# Mutational analysis of a minibinder against RNA polymerase subunit F

Target, DNA-directed RNA polymerase subunit F from Candidatus Pacearchaeota: MILDMKPVSLAEVKEIIKNMDEKKSLEDYLKKFNKLSNEKADKLKESVKGLDNPKIREDDFIKLADFVPKTSEDINKIFNDVSLNEEEINALLEILKEY

Starting minibinder, 94 residues: MLRILKLPGPLAEFGLVQFYLVKTKEGTSLVTVVLVFPKKGKNKKEVQRFFIYYDGKDLYIQKVEKRSLKPLEKPKKVSNKELLEYLENVRKKQ

Predicted complex (target, then binder):
């Protein structure tokens, strides 16, 4: 049975697997899809946390850092189980445009 | 020991691929979680989420709740081809 589950960013996955054998496919994936360094991903998460929006949870911070969405459509795909109003979406887009 | 799914690239075509460290009594695994988006123009409420993991021998898929990741069904053993066909069917039916 699952005792604990923690979301990890693509940047964190890179660190987790760096000393593993047989990691080629995941490395190829990370090379293609990992957009942000650990430093930038952490800065993005801190900026989003600064909005103090209770609808945004830790796995959402990870999704935002991994996907770096640039449109309201992409924001809504990430936040598919809560309703963000126009102001909340725009606040996220203002942060994300810097990345 | 960490077990790594070899197909994260193909899975990204169906939606957001996200990774979790999952701890059990047997150890910690890096599990792939895929949030499958509906086809273009469909309602976001139809989004479904799946654990996809490799147990060292066989590949499994399991539907889970979107936020809690609580299993909604027993894991199903699949081949690589069956997995991709399954996800395509899920996307089309949404």
């Amino acid at each position: 049975m699952i005792l604990d589950m923690k979301p990890v960013s693509l940047a964190e996955v890179k660190e987790i697997i760096k000393n593993m054998d047989e990691k080629k496919s995941l490395e190829d994936y990370l090379k293609k899809f990992n957009k942000l360094s650990n430093e930038k991903a952490d800065k993005l998460k801190e900026s989003v946390k600064g909005l103090d929006n209770p609808k945004i949870r830790e796995d959402d911070f990870i999704k935002l850092a991994d996907f770096v969405p640039k449109t309201s459509e992409d924001i809504n795909k990430i936040f598919n189980d809560v309703s963000l109003n126009e102001e909340e979406i725009n606040a996220l887009l203002e942060i994300l445009k810097e990345y | 020991m960490l077990r790594i799914l070899k197909l994260p690239g193909p899975l990204a075509e169906f939606g957001l691929v996200q990774f979790y460290l999952v701890k059990t009594k047997e150890g910690t695994s890096l599990v792939t979680v895929v949030l499958v988006f509906p086809k273009k123009g469909k309602n976001k409420k139809e989004v479904q989420r799946f654990f996809i993991y490799y147990d060292g021998k066989d590949l499994y898929i399991q539907k889970v709740e979107k936020r809690s990741l609580k299993p909604l069904e027993k894991p199903k053993k699949v081949s690589n081809k069956e997995l991709l066909e399954y996800l395509e069917n899920v996307r089309k039916k949404q």

The binder's first strand pairs with the target backbone between L3 and V8. Binder side chains cover a hydrophobic surface including target V13, L26, Y29 and F33, and reach a polar region around target D59, K63, N80 and D81. All structures and outcomes here are model predictions, untested by experiment. Each step mutates the baseline, the best binder so far.

## Step 1. A12L

The A12L variant is assessed here, and its predicted binding is weaker than the baseline's. In the binder's first helix, alanine rests against target F33. Leucine meets target Y29 instead, while binder I4 and P8 lose contacts, suggesting that the extra bulk displaces this segment.

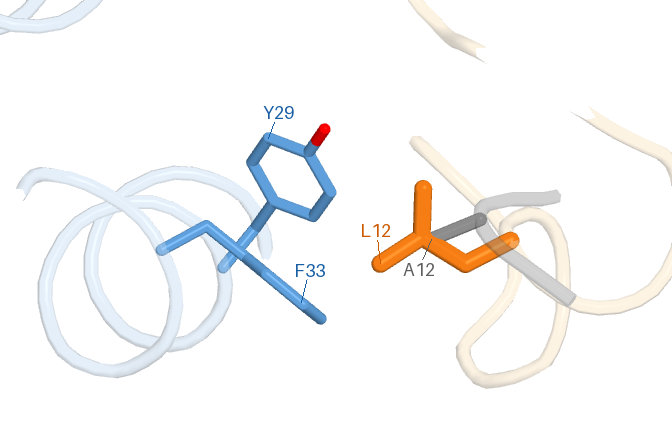
A12L, with the old side chain gray, the new one orange, and target Y29 and F33 blue. Only one of the repeated predictions is pictured each time, with dashes for its possible hydrogen bonds; the text goes by what most predictions agree on, which may be fewer bonds.

## Step 2. P8V

Compared with the baseline, P8V is predicted to bind equally well. Valine retains proline's contacts with target L26 and Y29, so either compact nonpolar residue seems to fit. Binder Q18 loses its hydrogen bond to the target D59 backbone.

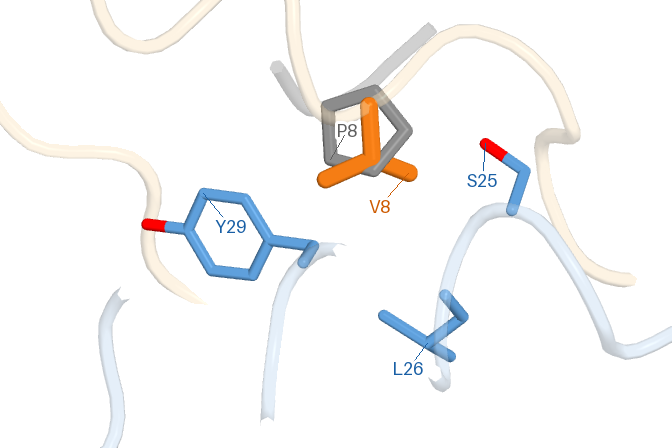
P8V with target S25, L26 and Y29.

## Step 3. L35E

L35E improves predicted binding and becomes the baseline. Leucine, on the second strand, only grazes target K77 and N80. Glutamate forms a salt bridge with target K63 and a hydrogen bond to N80. A carboxylate probably suits these polar surroundings better, although binder Q18 loses its hydrogen bond.

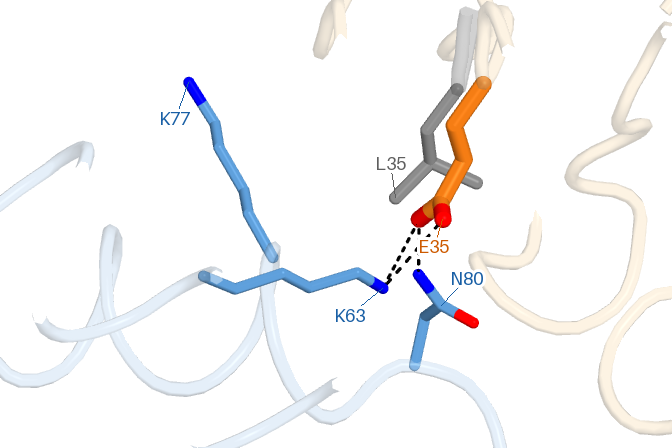
L35E with target K63, K77 and N80.

## Step 4. L2F

For L2F, modelled binding is on par with the baseline's. Leucine lies against target M20, which phenylalanine only brushes. Elsewhere, binder K44 gains a hydrogen bond to the target V82 backbone, without net benefit.

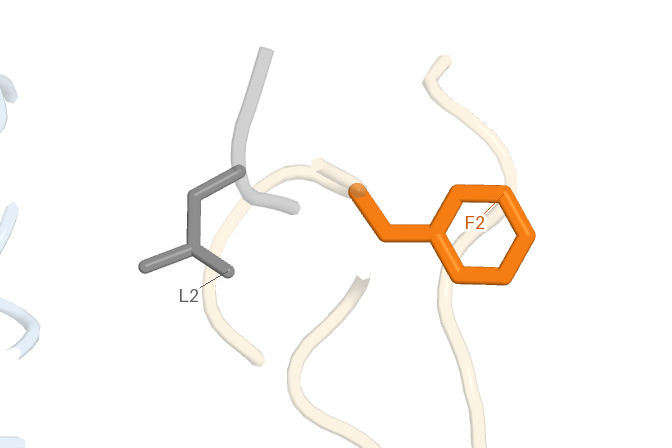
L2F, with the old binder superimposed on the new pose and no target residue near enough to show.

## Step 5. K6E

Set against the baseline, K6E is judged equivalent in predicted binding. Both residues make a backbone hydrogen bond to target S25, which may explain why charge reversal is tolerated.

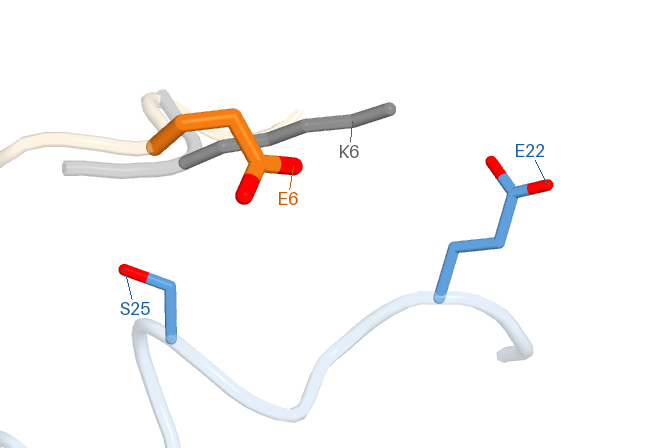
K6E with target E22 and S25.

## Step 6. K66R

K66R leaves computed binding essentially unchanged. Lysine's hydrogen bond to target N80 gives way to marginal contact with N80 and D81, while binder L16 gains contact with target I78.

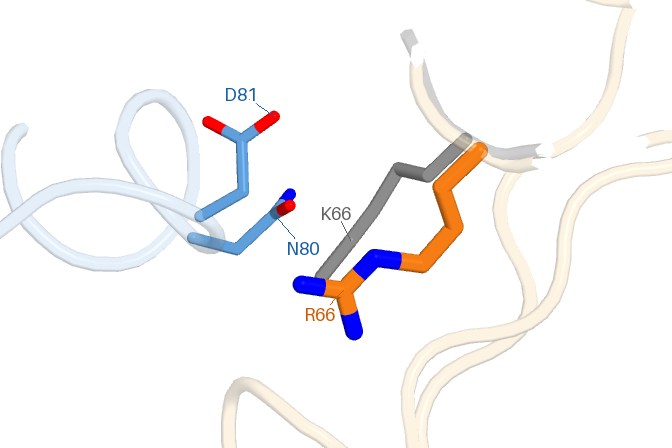
K66R with target N80 and D81.

## Step 7. K44T

The expected binding of K44T matches the baseline's. Lysine leans on target N80, whereas the shorter threonine scarcely reaches it. Binder L16 again meets target I78.

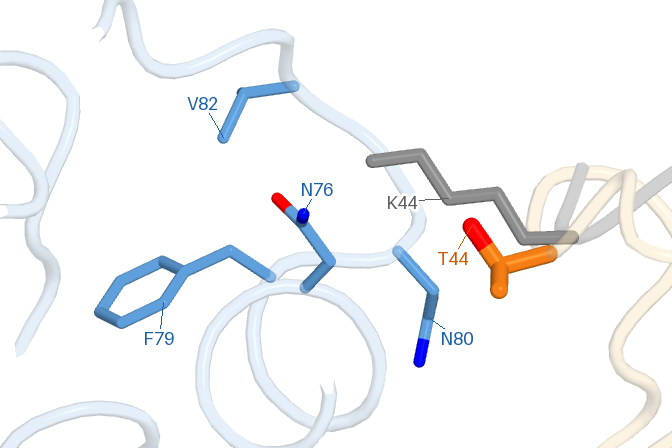
K44T with target N76, F79, N80 and V82.

## Step 8. L5H

Weighed against the baseline, L5H shows similar predicted binding. This loop leucine only skims target S25, and histidine makes no persistent contact. Binder L16 gains target I78, while binder Y20 loses target M5.

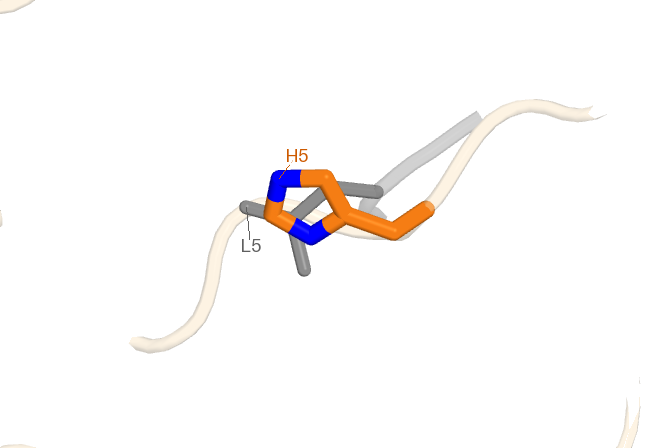
L5H, with no target residue near enough to show.

## Step 9. K23Y

K23Y does not shift modelled binding. Tyrosine preserves the backbone pairing with target L3 and D4, as well as the packing against D4, so side-chain identity seems secondary here. Binder L16 and T24 gain contact with target I78 and I2, respectively.

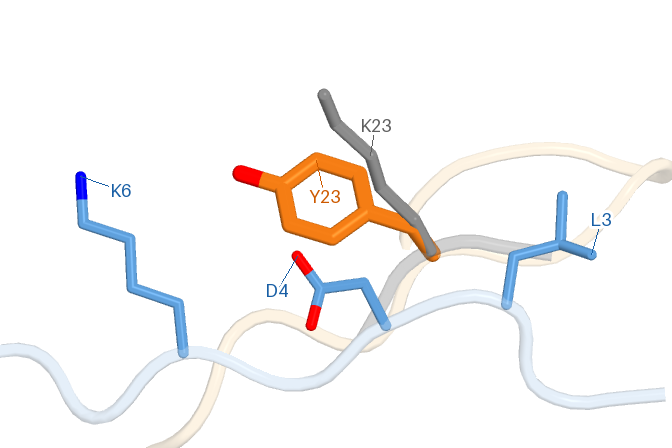
K23Y with target L3, D4 and K6.

## Step 10. K45T

With K45T, predicted binding is level with the baseline's. Lysine has no lasting target contact and threonine just brushes target N80, consistent with a peripheral loop position.

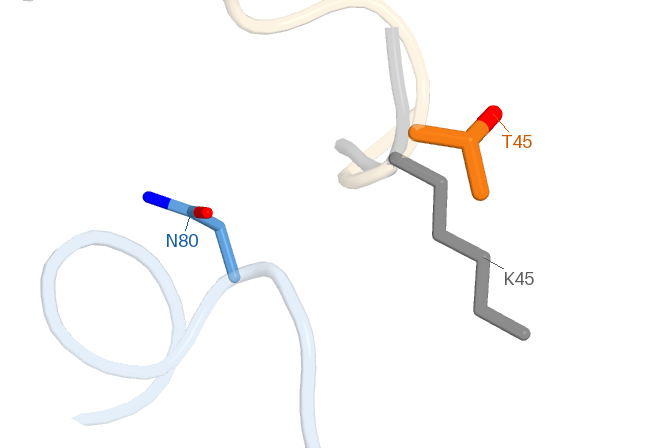
K45T with target N80.

## Step 11. L30R

Relative to the baseline, L30R is predicted to bind worse. Leucine, on the second strand, sits against target V13; arginine loses this contact and only grazes target L26. A charged group probably suits this hydrophobic patch poorly. Other losses include the salt bridge from binder R67 to target D59.

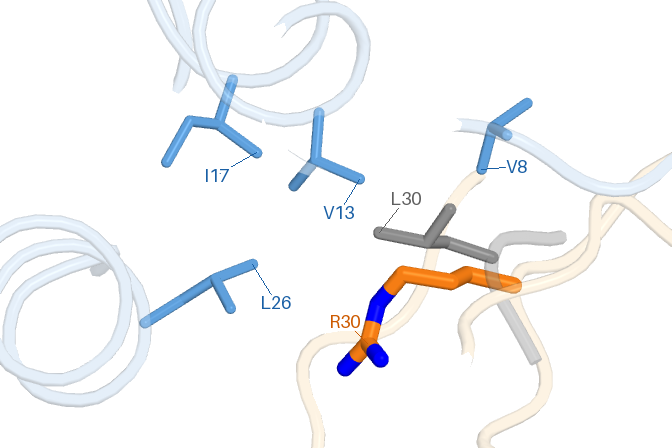
L30R with target V8, V13, I17 and L26.

## Step 12. Q18N

Q18N makes little difference to computed binding. Glutamine lies along target K63, which the shorter asparagine hardly reaches. The salt bridge from binder R67 to target D59 disappears here too, so its loss alone is unlikely to explain step 11.

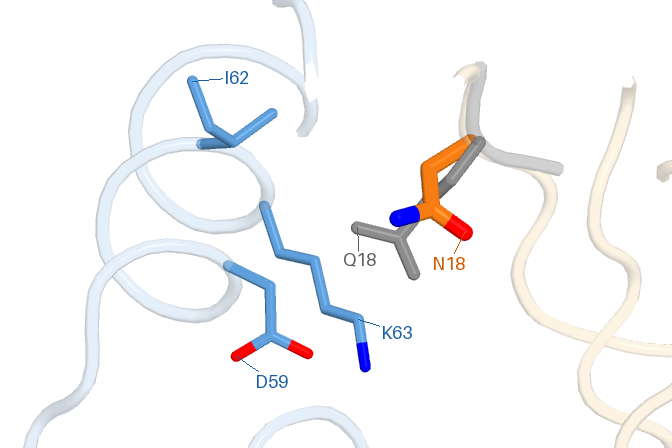
Q18N with target D59, I62 and K63.

## Step 13. E35D

The E35D variant's predicted binding is comparable to the baseline's, and glutamate is retained. Aspartate keeps the salt bridge to target K63 but loses the hydrogen bond to target N80. This points to charge as the useful feature, although binder Q18 regains its hydrogen bond and may compensate.

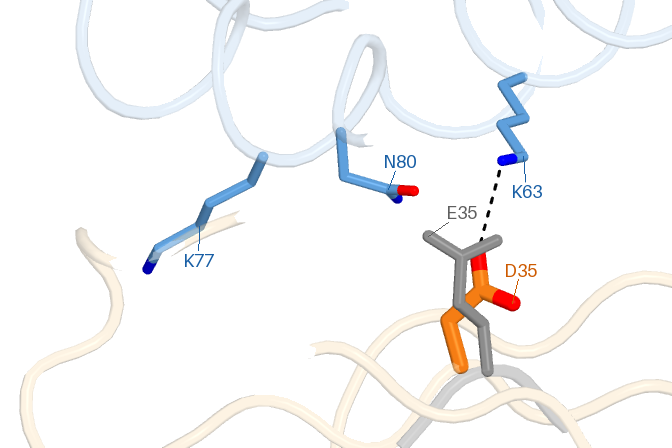
E35D with target K63, K77 and N80.

## Step 14. V17W

Against the baseline, V17W is judged far worse in predicted binding. Both residues contact target Y29 from the first strand, but the neighbouring segment rearranges. Binder I4, K6 and P8 lose interactions with target L26, S25 and Y29, respectively, while other contacts form. The large indole probably crowds a space suited to valine.

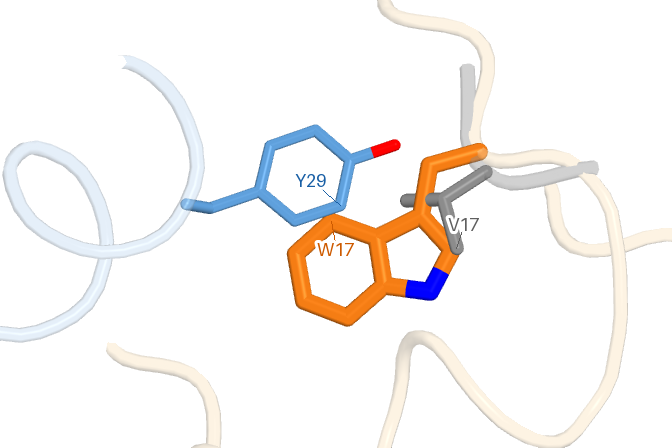
V17W with target Y29.

## Step 15. L30Y

L30Y impairs modelled binding. Tyrosine exchanges leucine's contact with target V13 for one with target I16, which binder L21 no longer contacts. Together with L30R, this suggests that the site prefers a moderately sized aliphatic residue to larger, more polar ones.

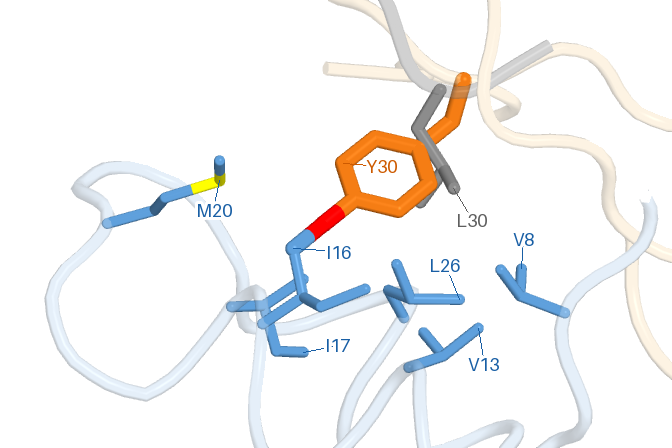
L30Y with target V8, V13, I16, I17, M20 and L26.

## Step 16. K25M

For K25M, expected binding is about the same as the baseline's. Lysine skims target M1 and L3, whereas methionine settles against L3. The closer contact brings no evident advantage.

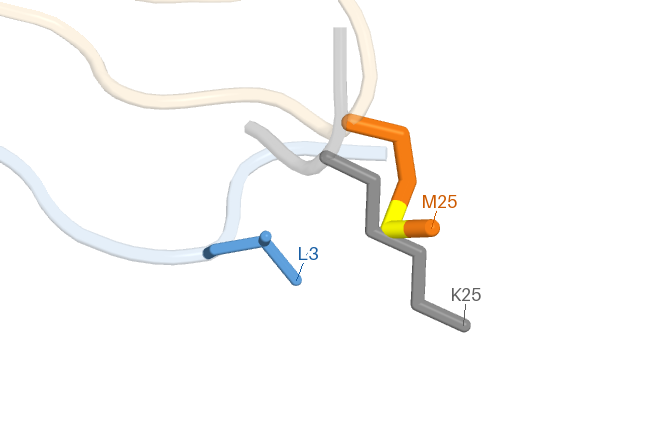
K25M with target L3.

## Step 17. K44A

Compared with the baseline, K44A is equivalent in computed binding. Alanine gives up most of lysine's contact with target N80, which, as with K44T, appears dispensable.

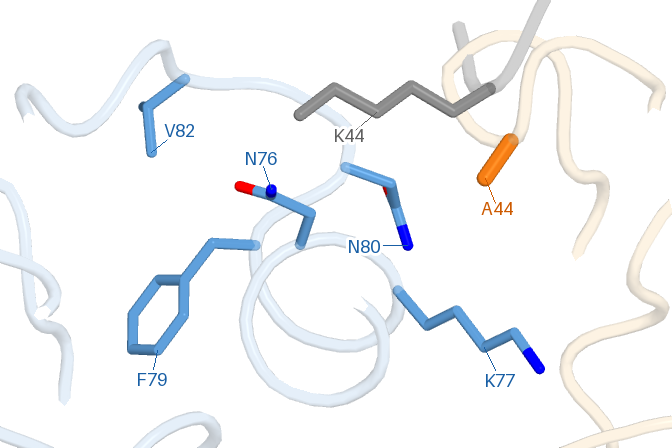
K44A with target N76, K77, F79, N80 and V82.

## Step 18. L5P

L5P strengthens predicted binding and becomes the baseline. Leucine's glancing contact with target S25 is replaced by a similarly light one with target L26. Binder L16 and L21 gain packing with target I78 and K6, respectively, but both gains also occur in neutral variants, so the contacts do not explain the result. Proline may stiffen the loop in a favorable shape, which histidine would not.

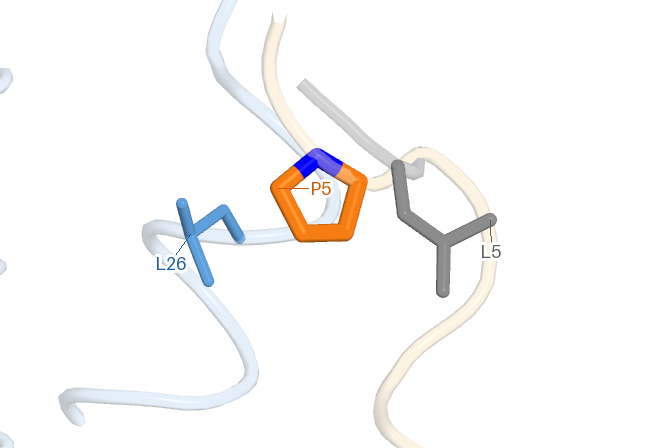
L5P with target L26.

## Resulting design and target preferences

The best design is L35E/L5P, predicted to bind far better than the start, with a confidently modelled interface.

Final sequence: MLRIPKLPGPLAEFGLVQFYLVKTKEGTSLVTVVEVFPKKGKNKKEVQRFFIYYDGKDLYIQKVEKRSLKPLEKPKKVSNKELLEYLENVRKKQ

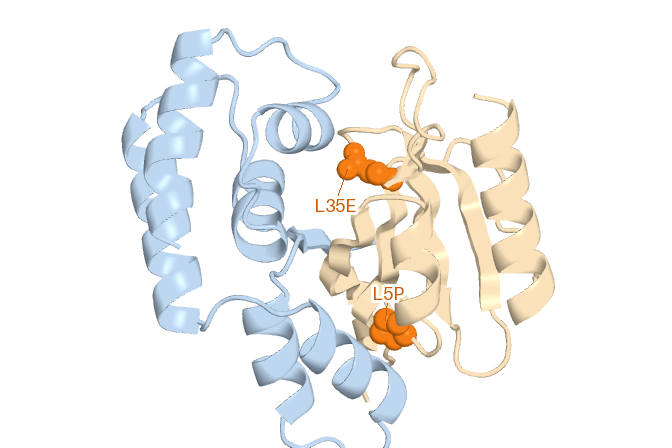
The final complex, with the target pale blue, the binder pale orange, and the L35E/L5P side chains as orange spheres.

The predictions favor a binder that pairs with the target's N-terminal strand through the backbones of binder F19, L21 and K23, and covers the adjacent hydrophobic surface with closely fitting side chains. Binder F19, not varied here, spans target L10, V13, L26 and Y29. Around it, the preferred binder residues are a small alanine at 12 against target F33, a compact valine at 17 against target Y29, and leucine at 30 against target V13.

In the polar region, the models favor an acidic residue at binder position 35, facing target K63. Binder R49 and R67, also not varied, supply positive charge to the patch formed by target D59, D60 and D81. Proline is preferred at binder position 5, possibly for loop shape, while the substitutions tried at loop positions 2, 6, 25, 44, 45 and 66 matter little. The predictions argue against added bulk at binder position 12 and especially 17, and against large charged or aromatic side chains at 30.